Mutations in a nanobody designed against a Lactobacillales acylglycerol kinase family protein

Target sequence, possibly a single domain of the protein: MKKALLVVNPSSGGEQAQEYEKLAHQKLTTMFDEVVVLHTKKSGDAKNFTREAAVDRYHSVFVMGGDGTVNEGINGIAEQAHRPNFGFIPLGTVND

Starting nanobody sequence: EVQLVESGGGLVQPGGSLRLSCAASGSDFSTKGMAWYRQAPGKGRELVAGIINSGYTLYADSVKGRFTISRDNAKNTLYLQMNSLRPEDTAVYYCAFGSLLRLVVGGNVYWGQGTLVTVSS

Here is the predicted structure of the unmutated complex.
Amino acid sequence: MKKALLVVNPSSGGEQAQEYEKLAHQKLTTMFDEVVVLHTKKSGDAKNFTREAAVDRYHSVFVMGGDGTVNEGINGIAEQAHRPNFGFIPLGTVND
Amino acid sequence: EVQLVESGGGLVQPGGSLRLSCAASGSDFSTKGMAWYRQAPGKGRELVAGIINSGYTLYADSVKGRFTISRDNAKNTLYLQMNSLRPEDTAVYYCAFGSLLRLVVGGNVYWGQGTLVTVSS
Repeated sequence: MKKALLVVNPSSGGEQAQEYEKLAHQKLTTMFDEVVVLHTKKSGDAKNFTREAAVDRYHSVFVMGGDGTVNEGINGIAEQAHRPNFGFIPLGTVND
Repeated sequence: EVQLVESGGGLVQPGGSLRLSCAASGSDFSTKGMAWYRQAPGKGRELVAGIINSGYTLYADSVKGRFTISRDNAKNTLYLQMNSLRPEDTAVYYCAFGSLLRLVVGGNVYWGQGTLVTVSS
């Protein structure tokens, strides 16, 4: 079973962020058997989320957010023996 | 062995409040997440709210702004403050523990017999 985590920093996406998140979620559900979406609320959340995905042996993790969120996401899986594939989803690129 | 005992349920009028408690024992709950689930008559069990040791919380959309999850690590007790209750909140409420992702997908190991909340005029 292929599982994916989508980590979203909702405060970095501007007024279009909810639309882009919905499109990203929809695309991911066509590629994976299970997709979990989590929103960050404070520094450290993205690192904790992607670390948990690595421990639970997720196939892939994706991040929608600014550079800080992306760096946290990478750092969470970098510490793990089992590392999910990592993807960055820039705002405005999900449409196509 | 992990043991979770829920309490605080009852009959309440719409618009009322209840506070649920879950006494936990048998593990170090300060290092893992805990959650409340509920099961309405004739429906599947759903996640209501979760909290992990970092302080991160999440809520089902249907309860955001009305329910507050919290925990007291010194007492190993999880709480759910339920305000502005509605008839659709009627359900048996269950306590659970696990990693955040397992709590989100319902991969919990244990919950007790639950505590019944009835919201009715």

The site on this acylglycerol kinase family protein centres on a helical face bearing Asp45, Asn48, Phe49, Glu52, Ala53 and Asp56. Beside it lie strand residues Leu5, Glu34, Val36, Leu38 and His39, and loop residues Lys41, Lys42 and Tyr58. The nanobody, or binder, meets this mixed nonpolar and charged surface with its CDR2 and CDR3 loops. Residues are numbered sequentially along each chain, not by an antibody scheme.

Binding has not been measured, and all structures and effects described here are computed predictions. Every mutation is in the binder, and each mutant is built from and compared with the working design, the best one up to that point.

1. S54Q and R102S alter Ser54 in CDR2, which has a backbone hydrogen bond to target Lys42, and Arg102 in CDR3, which forms a salt bridge with target Asp56. The model reports impaired binding. It cannot place the mutant reliably. Loss of the charge pair is a plausible cause, although the longer glutamine may also contribute.

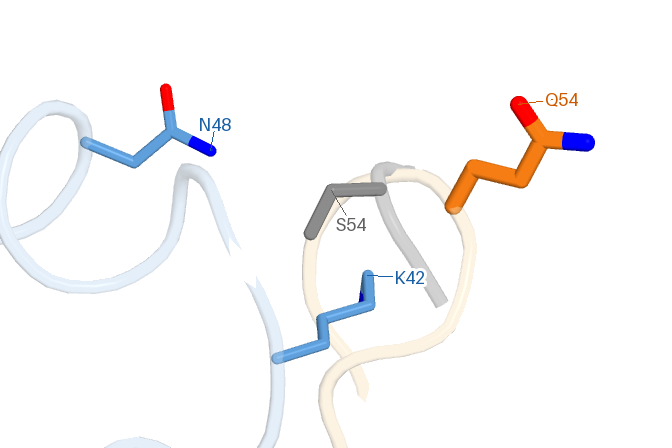
S54Q overlaid on the earlier design's pose near target Lys42 and Asn48, with the old side chain gray, the new one orange and target residues blue. Only one of the repeated predictions is pictured each time, with dashes for its possible hydrogen bonds; some don't hold up in repeat predictions, and the text doesn't count them.

2. Y56S and L101K replace Tyr56 in CDR2, which lies against target Lys41, Asp45 and Phe49 and hydrogen-bonds to the His39 backbone, and Leu101 in CDR3, which contacts target Glu52, Ala53 and Tyr58. Relative to the working design, the predicted association weakens. No dependable pose emerges. Serine probably leaves the ring's space empty, and lysine may suit the nonpolar part of the leucine's site poorly.

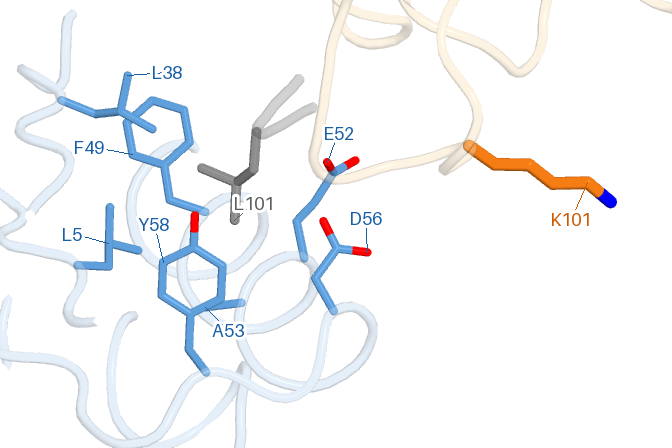
L101K overlaid on the earlier pose, among target residues including Glu52, Ala53, Asp56 and Tyr58.

3. L101N and V105R change two CDR3 residues, the leucine beside target Glu52, Ala53 and Tyr58 and the valine resting on target Glu34. Predicted binding drops. The new contacts are uncertain. Arginine could in principle pair with the glutamate, but giving up two hydrophobic side chains may cost more than such a pair returns.

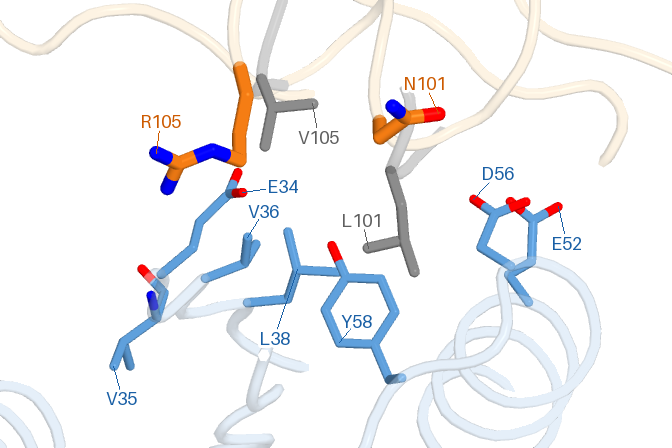
L101N and V105R overlaid on the earlier pose near target Glu34, Val36, Glu52 and Tyr58.

4. Y56M and L100G remove the tyrosine ring lying on target Lys41, Asp45 and Phe49, and the side chain of CDR3 Leu100, which also touches Phe49 and has a backbone hydrogen bond to target Glu52. The computed result is poorer binding. The mutant has no well-defined placement. Both residues covering target Phe49 change together, which probably exposes its ring, and glycine may also loosen the loop.

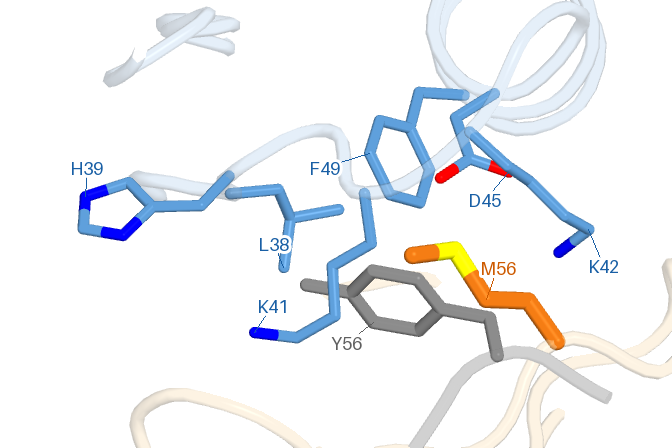
Y56M beside target Leu38, His39, Lys41, Asp45 and Phe49.

5. S99T and L101Y enlarge CDR3 Ser99, a hydrogen-bond partner of target Asp56, and Leu101, which sits against target Glu52, Ala53 and Tyr58. The modelled association is weaker than that of the working design. Its geometry is unresolved. Threonine keeps a hydroxyl and tyrosine remains largely nonpolar, so crowding by either is a reasonable guess.

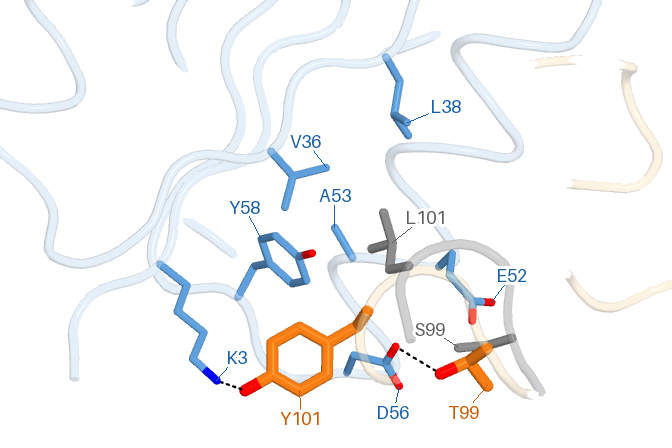
L101Y and S99T near target Glu52, Ala53, Asp56 and Tyr58.

6. R102E and V105N replace the arginine paired with target Asp56 and the valine touching target Glu34. Binding is predicted to fall. The model settles on no clear arrangement. Glutamate puts a negative charge where a positive one faced the acidic helix, making repulsion likely, though the asparagine's share is unknown.

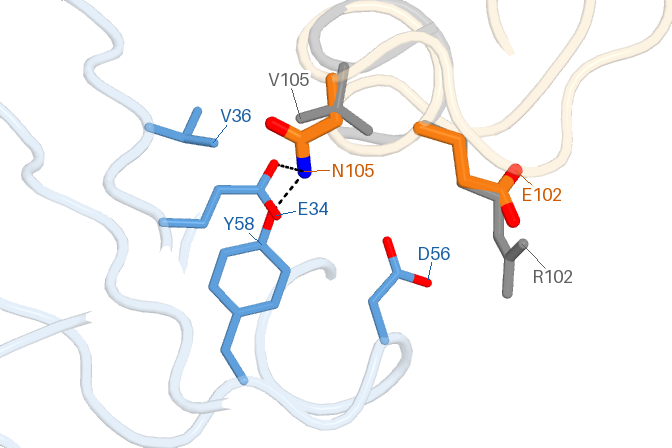
V105N and R102E with target Glu34, Val36, Asp56 and Tyr58.

7. G107T adds a side chain at Gly107, a CDR3 residue with no persistent target contact. The model reports greatly improved binding, and the mutant becomes the working design. Thr107 makes no steady contact either, but binder Leu100 gains packing against target Leu38 and loses its backbone hydrogen bond to target Glu52. The effect thus appears indirect. Threonine allows fewer backbone conformations than glycine and may hold CDR3 in a shape that fits the site.

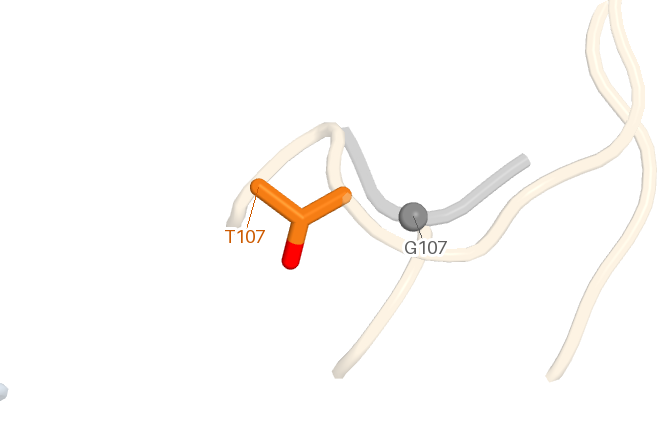
G107T, with no target residue near enough to be drawn.

8. Y56V and V105M exchange the tyrosine that spans target His39, Lys41, Asp45 and Phe49, and the valine next to target Glu34. Against the working design, the predicted association weakens sharply. No trustworthy contacts can be assigned. Valine at position 56 is hydrophobic but probably too short to replace the ring, and its side chain cannot hydrogen-bond. The methionine's effect is not separable.

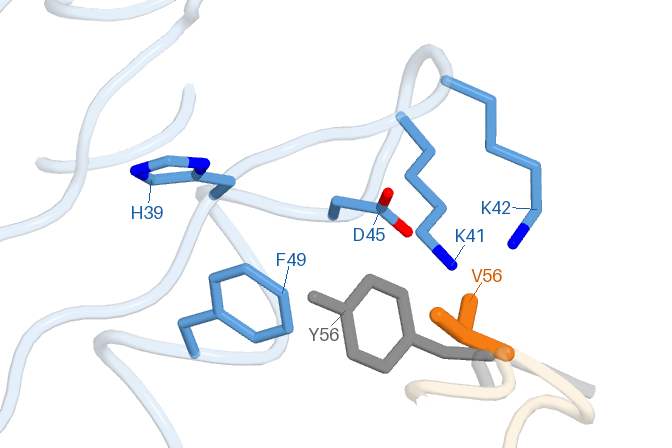
Y56V overlaid on the earlier pose near target His39, Lys41, Asp45 and Phe49.

9. Y56W and V105T act on the same tyrosine, lying over target Lys41, Asp45 and Phe49, and the same valine at target Glu34. Predicted binding rises, and both mutations are carried forward. Trp56 keeps the hydrogen bond to the target His39 backbone and lies against target Leu38, Lys41 and Phe49. Thr105 only grazes target Glu34, Val36 and Tyr58, while binder Val104 gains contact with target Leu38. The indole plausibly helps by offering a broader face along with a hydrogen-bond donor, but neither mutation is tested alone.

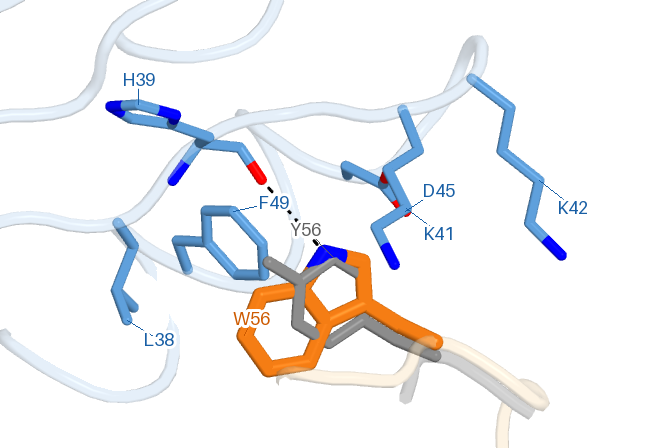
Y56W beside target Leu38, His39, Lys41, Asp45 and Phe49.

10. R102N puts a neutral amide in place of the arginine that forms the salt bridge with target Asp56. The model indicates impaired binding. Asn102 scarcely reaches the aspartate. Binder Ser99 picks up a hydrogen bond to it, as in the starting design, and binder Val104 shifts from target Leu38 to Val36. These adjustments apparently do not make up for the length and charge of arginine.

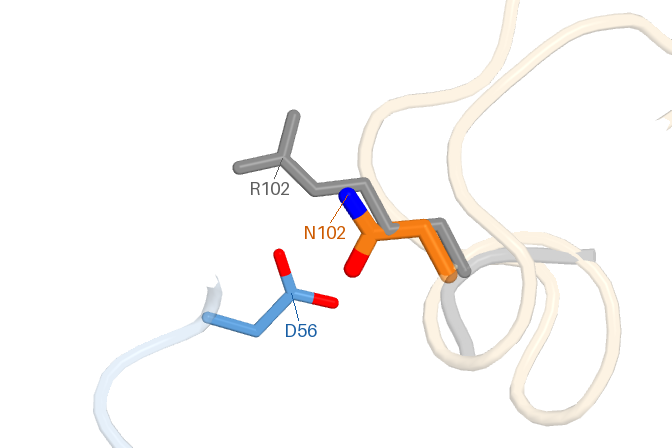
R102N with target Asp56.

11. W56D substitutes aspartate for the tryptophan that covers target Leu38, Lys41 and Phe49 and bonds to the His39 backbone. The computed association is far weaker than the working design's. The binder no longer docks in a definite way. Despite the nearby target lysines, a small carboxylate seems a poor match, since it can neither cover the nonpolar surface nor donate a hydrogen bond.

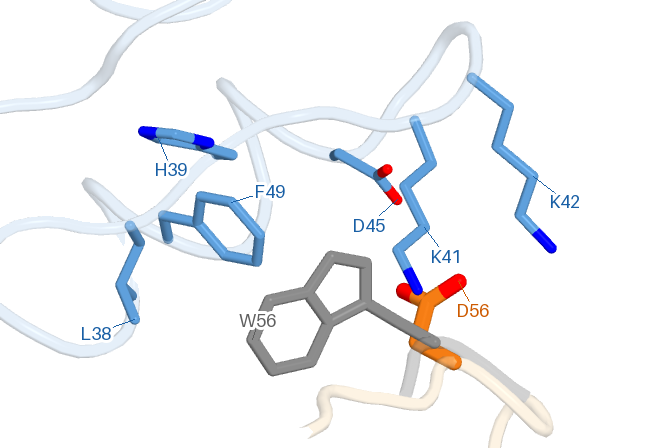
W56D overlaid on the earlier pose near target Leu38, His39, Lys41, Asp45 and Phe49.

12. T57S and N108D change CDR2 Thr57, which hydrogen-bonds to target Lys41 through backbone and side chain, and CDR3 Asn108, which has no lasting target contact. Modelled binding increases, and both mutations join the working design. Ser57 preserves the bonds to the lysine, and Asp108 likewise finds no stable partner on the target. The threonine methyl thus seems dispensable, but these contacts do not explain the gain.

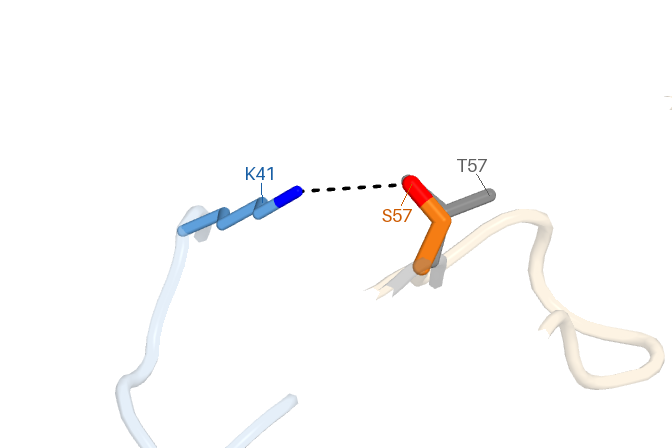
T57S with target Lys41.

13. L100S shortens the CDR3 leucine that now rests against target Leu38, Phe49 and Glu52. The prediction is severely impaired binding. No reliable complex is obtained. Because the mutation stands alone, it points to Leu100 as a likely hydrophobic anchor between the target's strand and helix, a space that a small polar serine cannot fill.

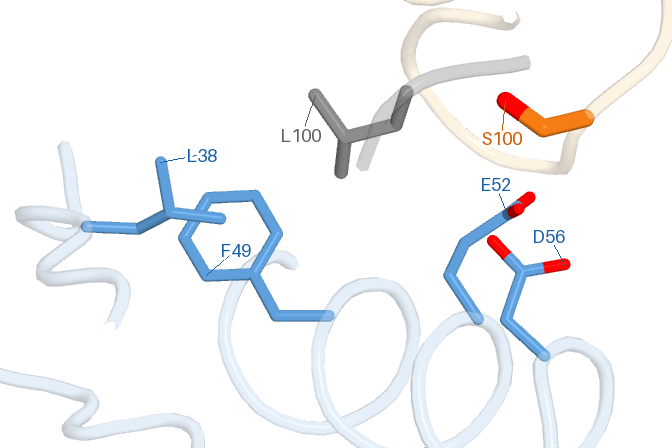
L100S overlaid on the earlier pose near target Leu38, Phe49, Glu52 and Asp56.

14. W56N and S57D replace neighbours in CDR2: Trp56, which now contacts target Leu38, His39, Lys41, Asp45 and Phe49, and Ser57, bonded to target Lys41. Compared with the working design, the predicted association is much weaker. The binder's position is undetermined. Asparagine can donate a hydrogen bond but lacks the aromatic surface, and any attraction between the new aspartate and the lysine seems insufficient to compensate.

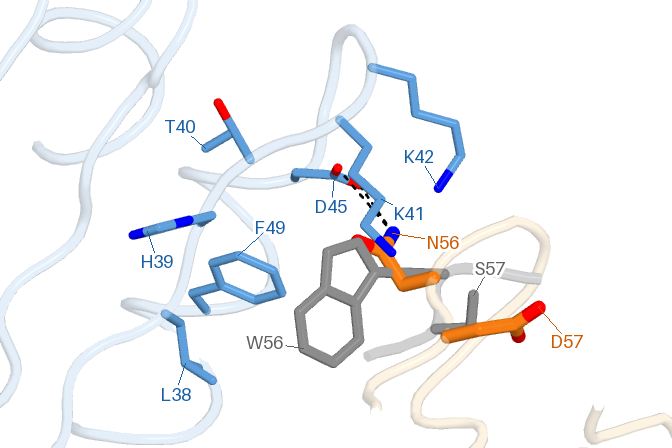
W56N and S57D near target Leu38, His39, Lys41, Lys42 and Phe49.

15. L100P and R102L alter the leucine on target Leu38, Phe49 and Glu52 and the arginine paired with target Asp56. Expected binding drops steeply. The model offers no firm pose. Proline restricts the backbone and has less reach than leucine, while leucine at 102 cannot form a salt bridge, so both changes may be costly.

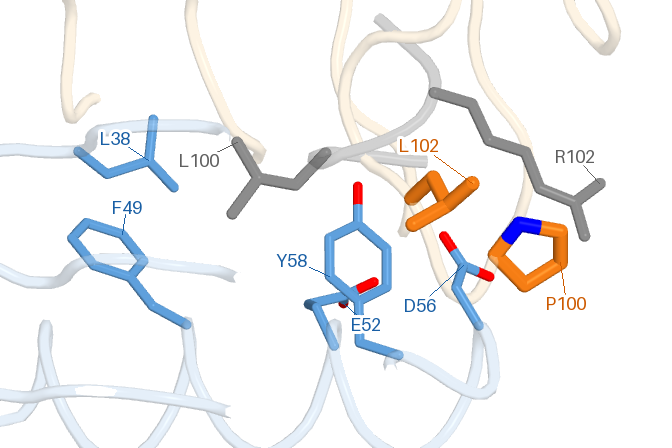
R102L and L100P overlaid on the earlier pose near target Leu38, Phe49, Glu52 and Asp56.

16. K32R and W56Y change CDR1 Lys32, which has no regular target contact, and return the tryptophan over target Leu38, Lys41, Asp45 and Phe49 to tyrosine. The model gives much poorer binding. Arg32 gains no steady contact. Tyr56 keeps the bond to target His39 and the other packing but misses target Leu38, as binder Val104 now does too. Reduced cover of that leucine may explain the loss, although an indirect effect of Arg32 cannot be excluded.

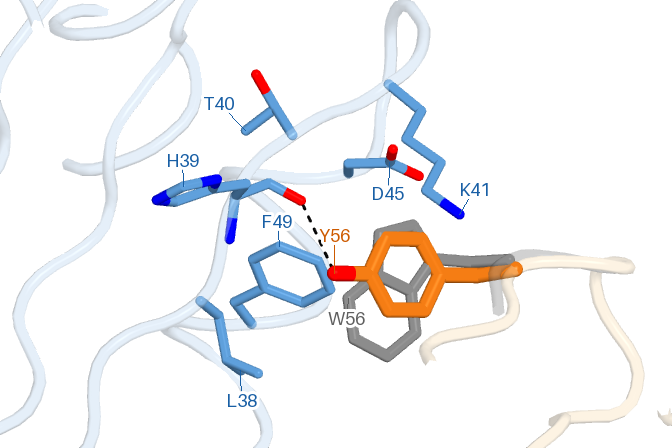
W56Y beside target Leu38, His39, Lys41, Asp45 and Phe49.

17. S99F and L100N replace Ser99, now only lightly in contact with target Glu52 and Asp56, and Leu100, seated on target Leu38, Phe49 and Glu52. Relative to the working design, the modelled association weakens greatly. The new interface cannot be defined. Asparagine is close to leucine in size but polar, so it probably shares serine's drawback at position 100, and phenylalanine may crowd the helix.

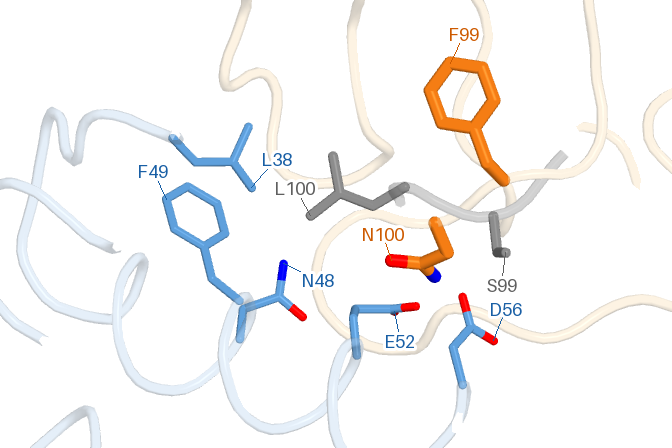
S99F and L100N overlaid on the earlier pose near target Leu38, Phe49, Glu52 and Asp56.

18. W56N and R102Y remove the indole covering target Leu38 and Phe49 and the positive charge facing target Asp56. Predicted binding falls by a wide margin. No convincing placement is found. The likely reason is that CDR2 loses its broad packing surface just as CDR3 loses its salt bridge.

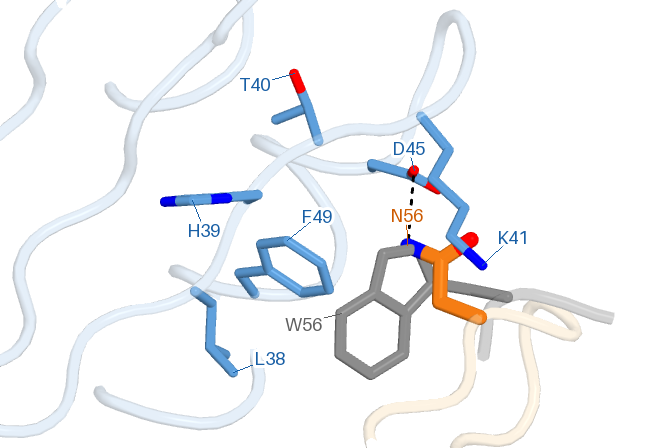
W56N beside target Leu38, His39, Lys41, Asp45 and Phe49.

The best design overall is mutant 12, which carries Y56W, T57S, V105T, G107T and N108D. It is predicted to bind far better than the starting nanobody, and its interface is modelled with confidence.

Final sequence: EVQLVESGGGLVQPGGSLRLSCAASGSDFSTKGMAWYRQAPGKGRELVAGIINSGWSLYADSVKGRFTISRDNAKNTLYLQMNSLRPEDTAVYYCAFGSLLRLVTGTDVYWGQGTLVTVSS

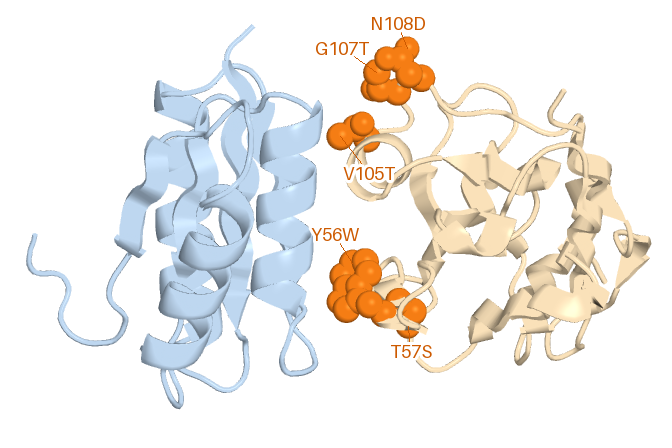
The whole final complex, with the target pale blue, the binder pale orange and side chains that differ from the start as orange spheres.

The predictions favor a binder that covers target Leu38 and Phe49 from both loops. In CDR2, this means a large aromatic residue at position 56 that also hydrogen-bonds to the target His39 backbone, with tryptophan present in the best designs. In CDR3, it means leucine at 100, supported by Val104 against target Leu38 and Leu101 against target Glu52, Ala53 and Tyr58. The case for keeping Leu101 rests only on double mutants.

Around this core, the predictions favor arginine at 102 to pair with target Asp56, a small hydroxyl residue at 57 for target Lys41, and the backbone hydrogen bond between binder Ser54 and target Lys42. Threonine is strongly preferred to glycine at 107, possibly for loop shape, while binder Thr105 and Asp108 are accommodated without evidence of individual benefit. The changes to avoid are small or non-aromatic residues at 56, polar residues, glycine or proline at 100, and loss of the positive charge at 102.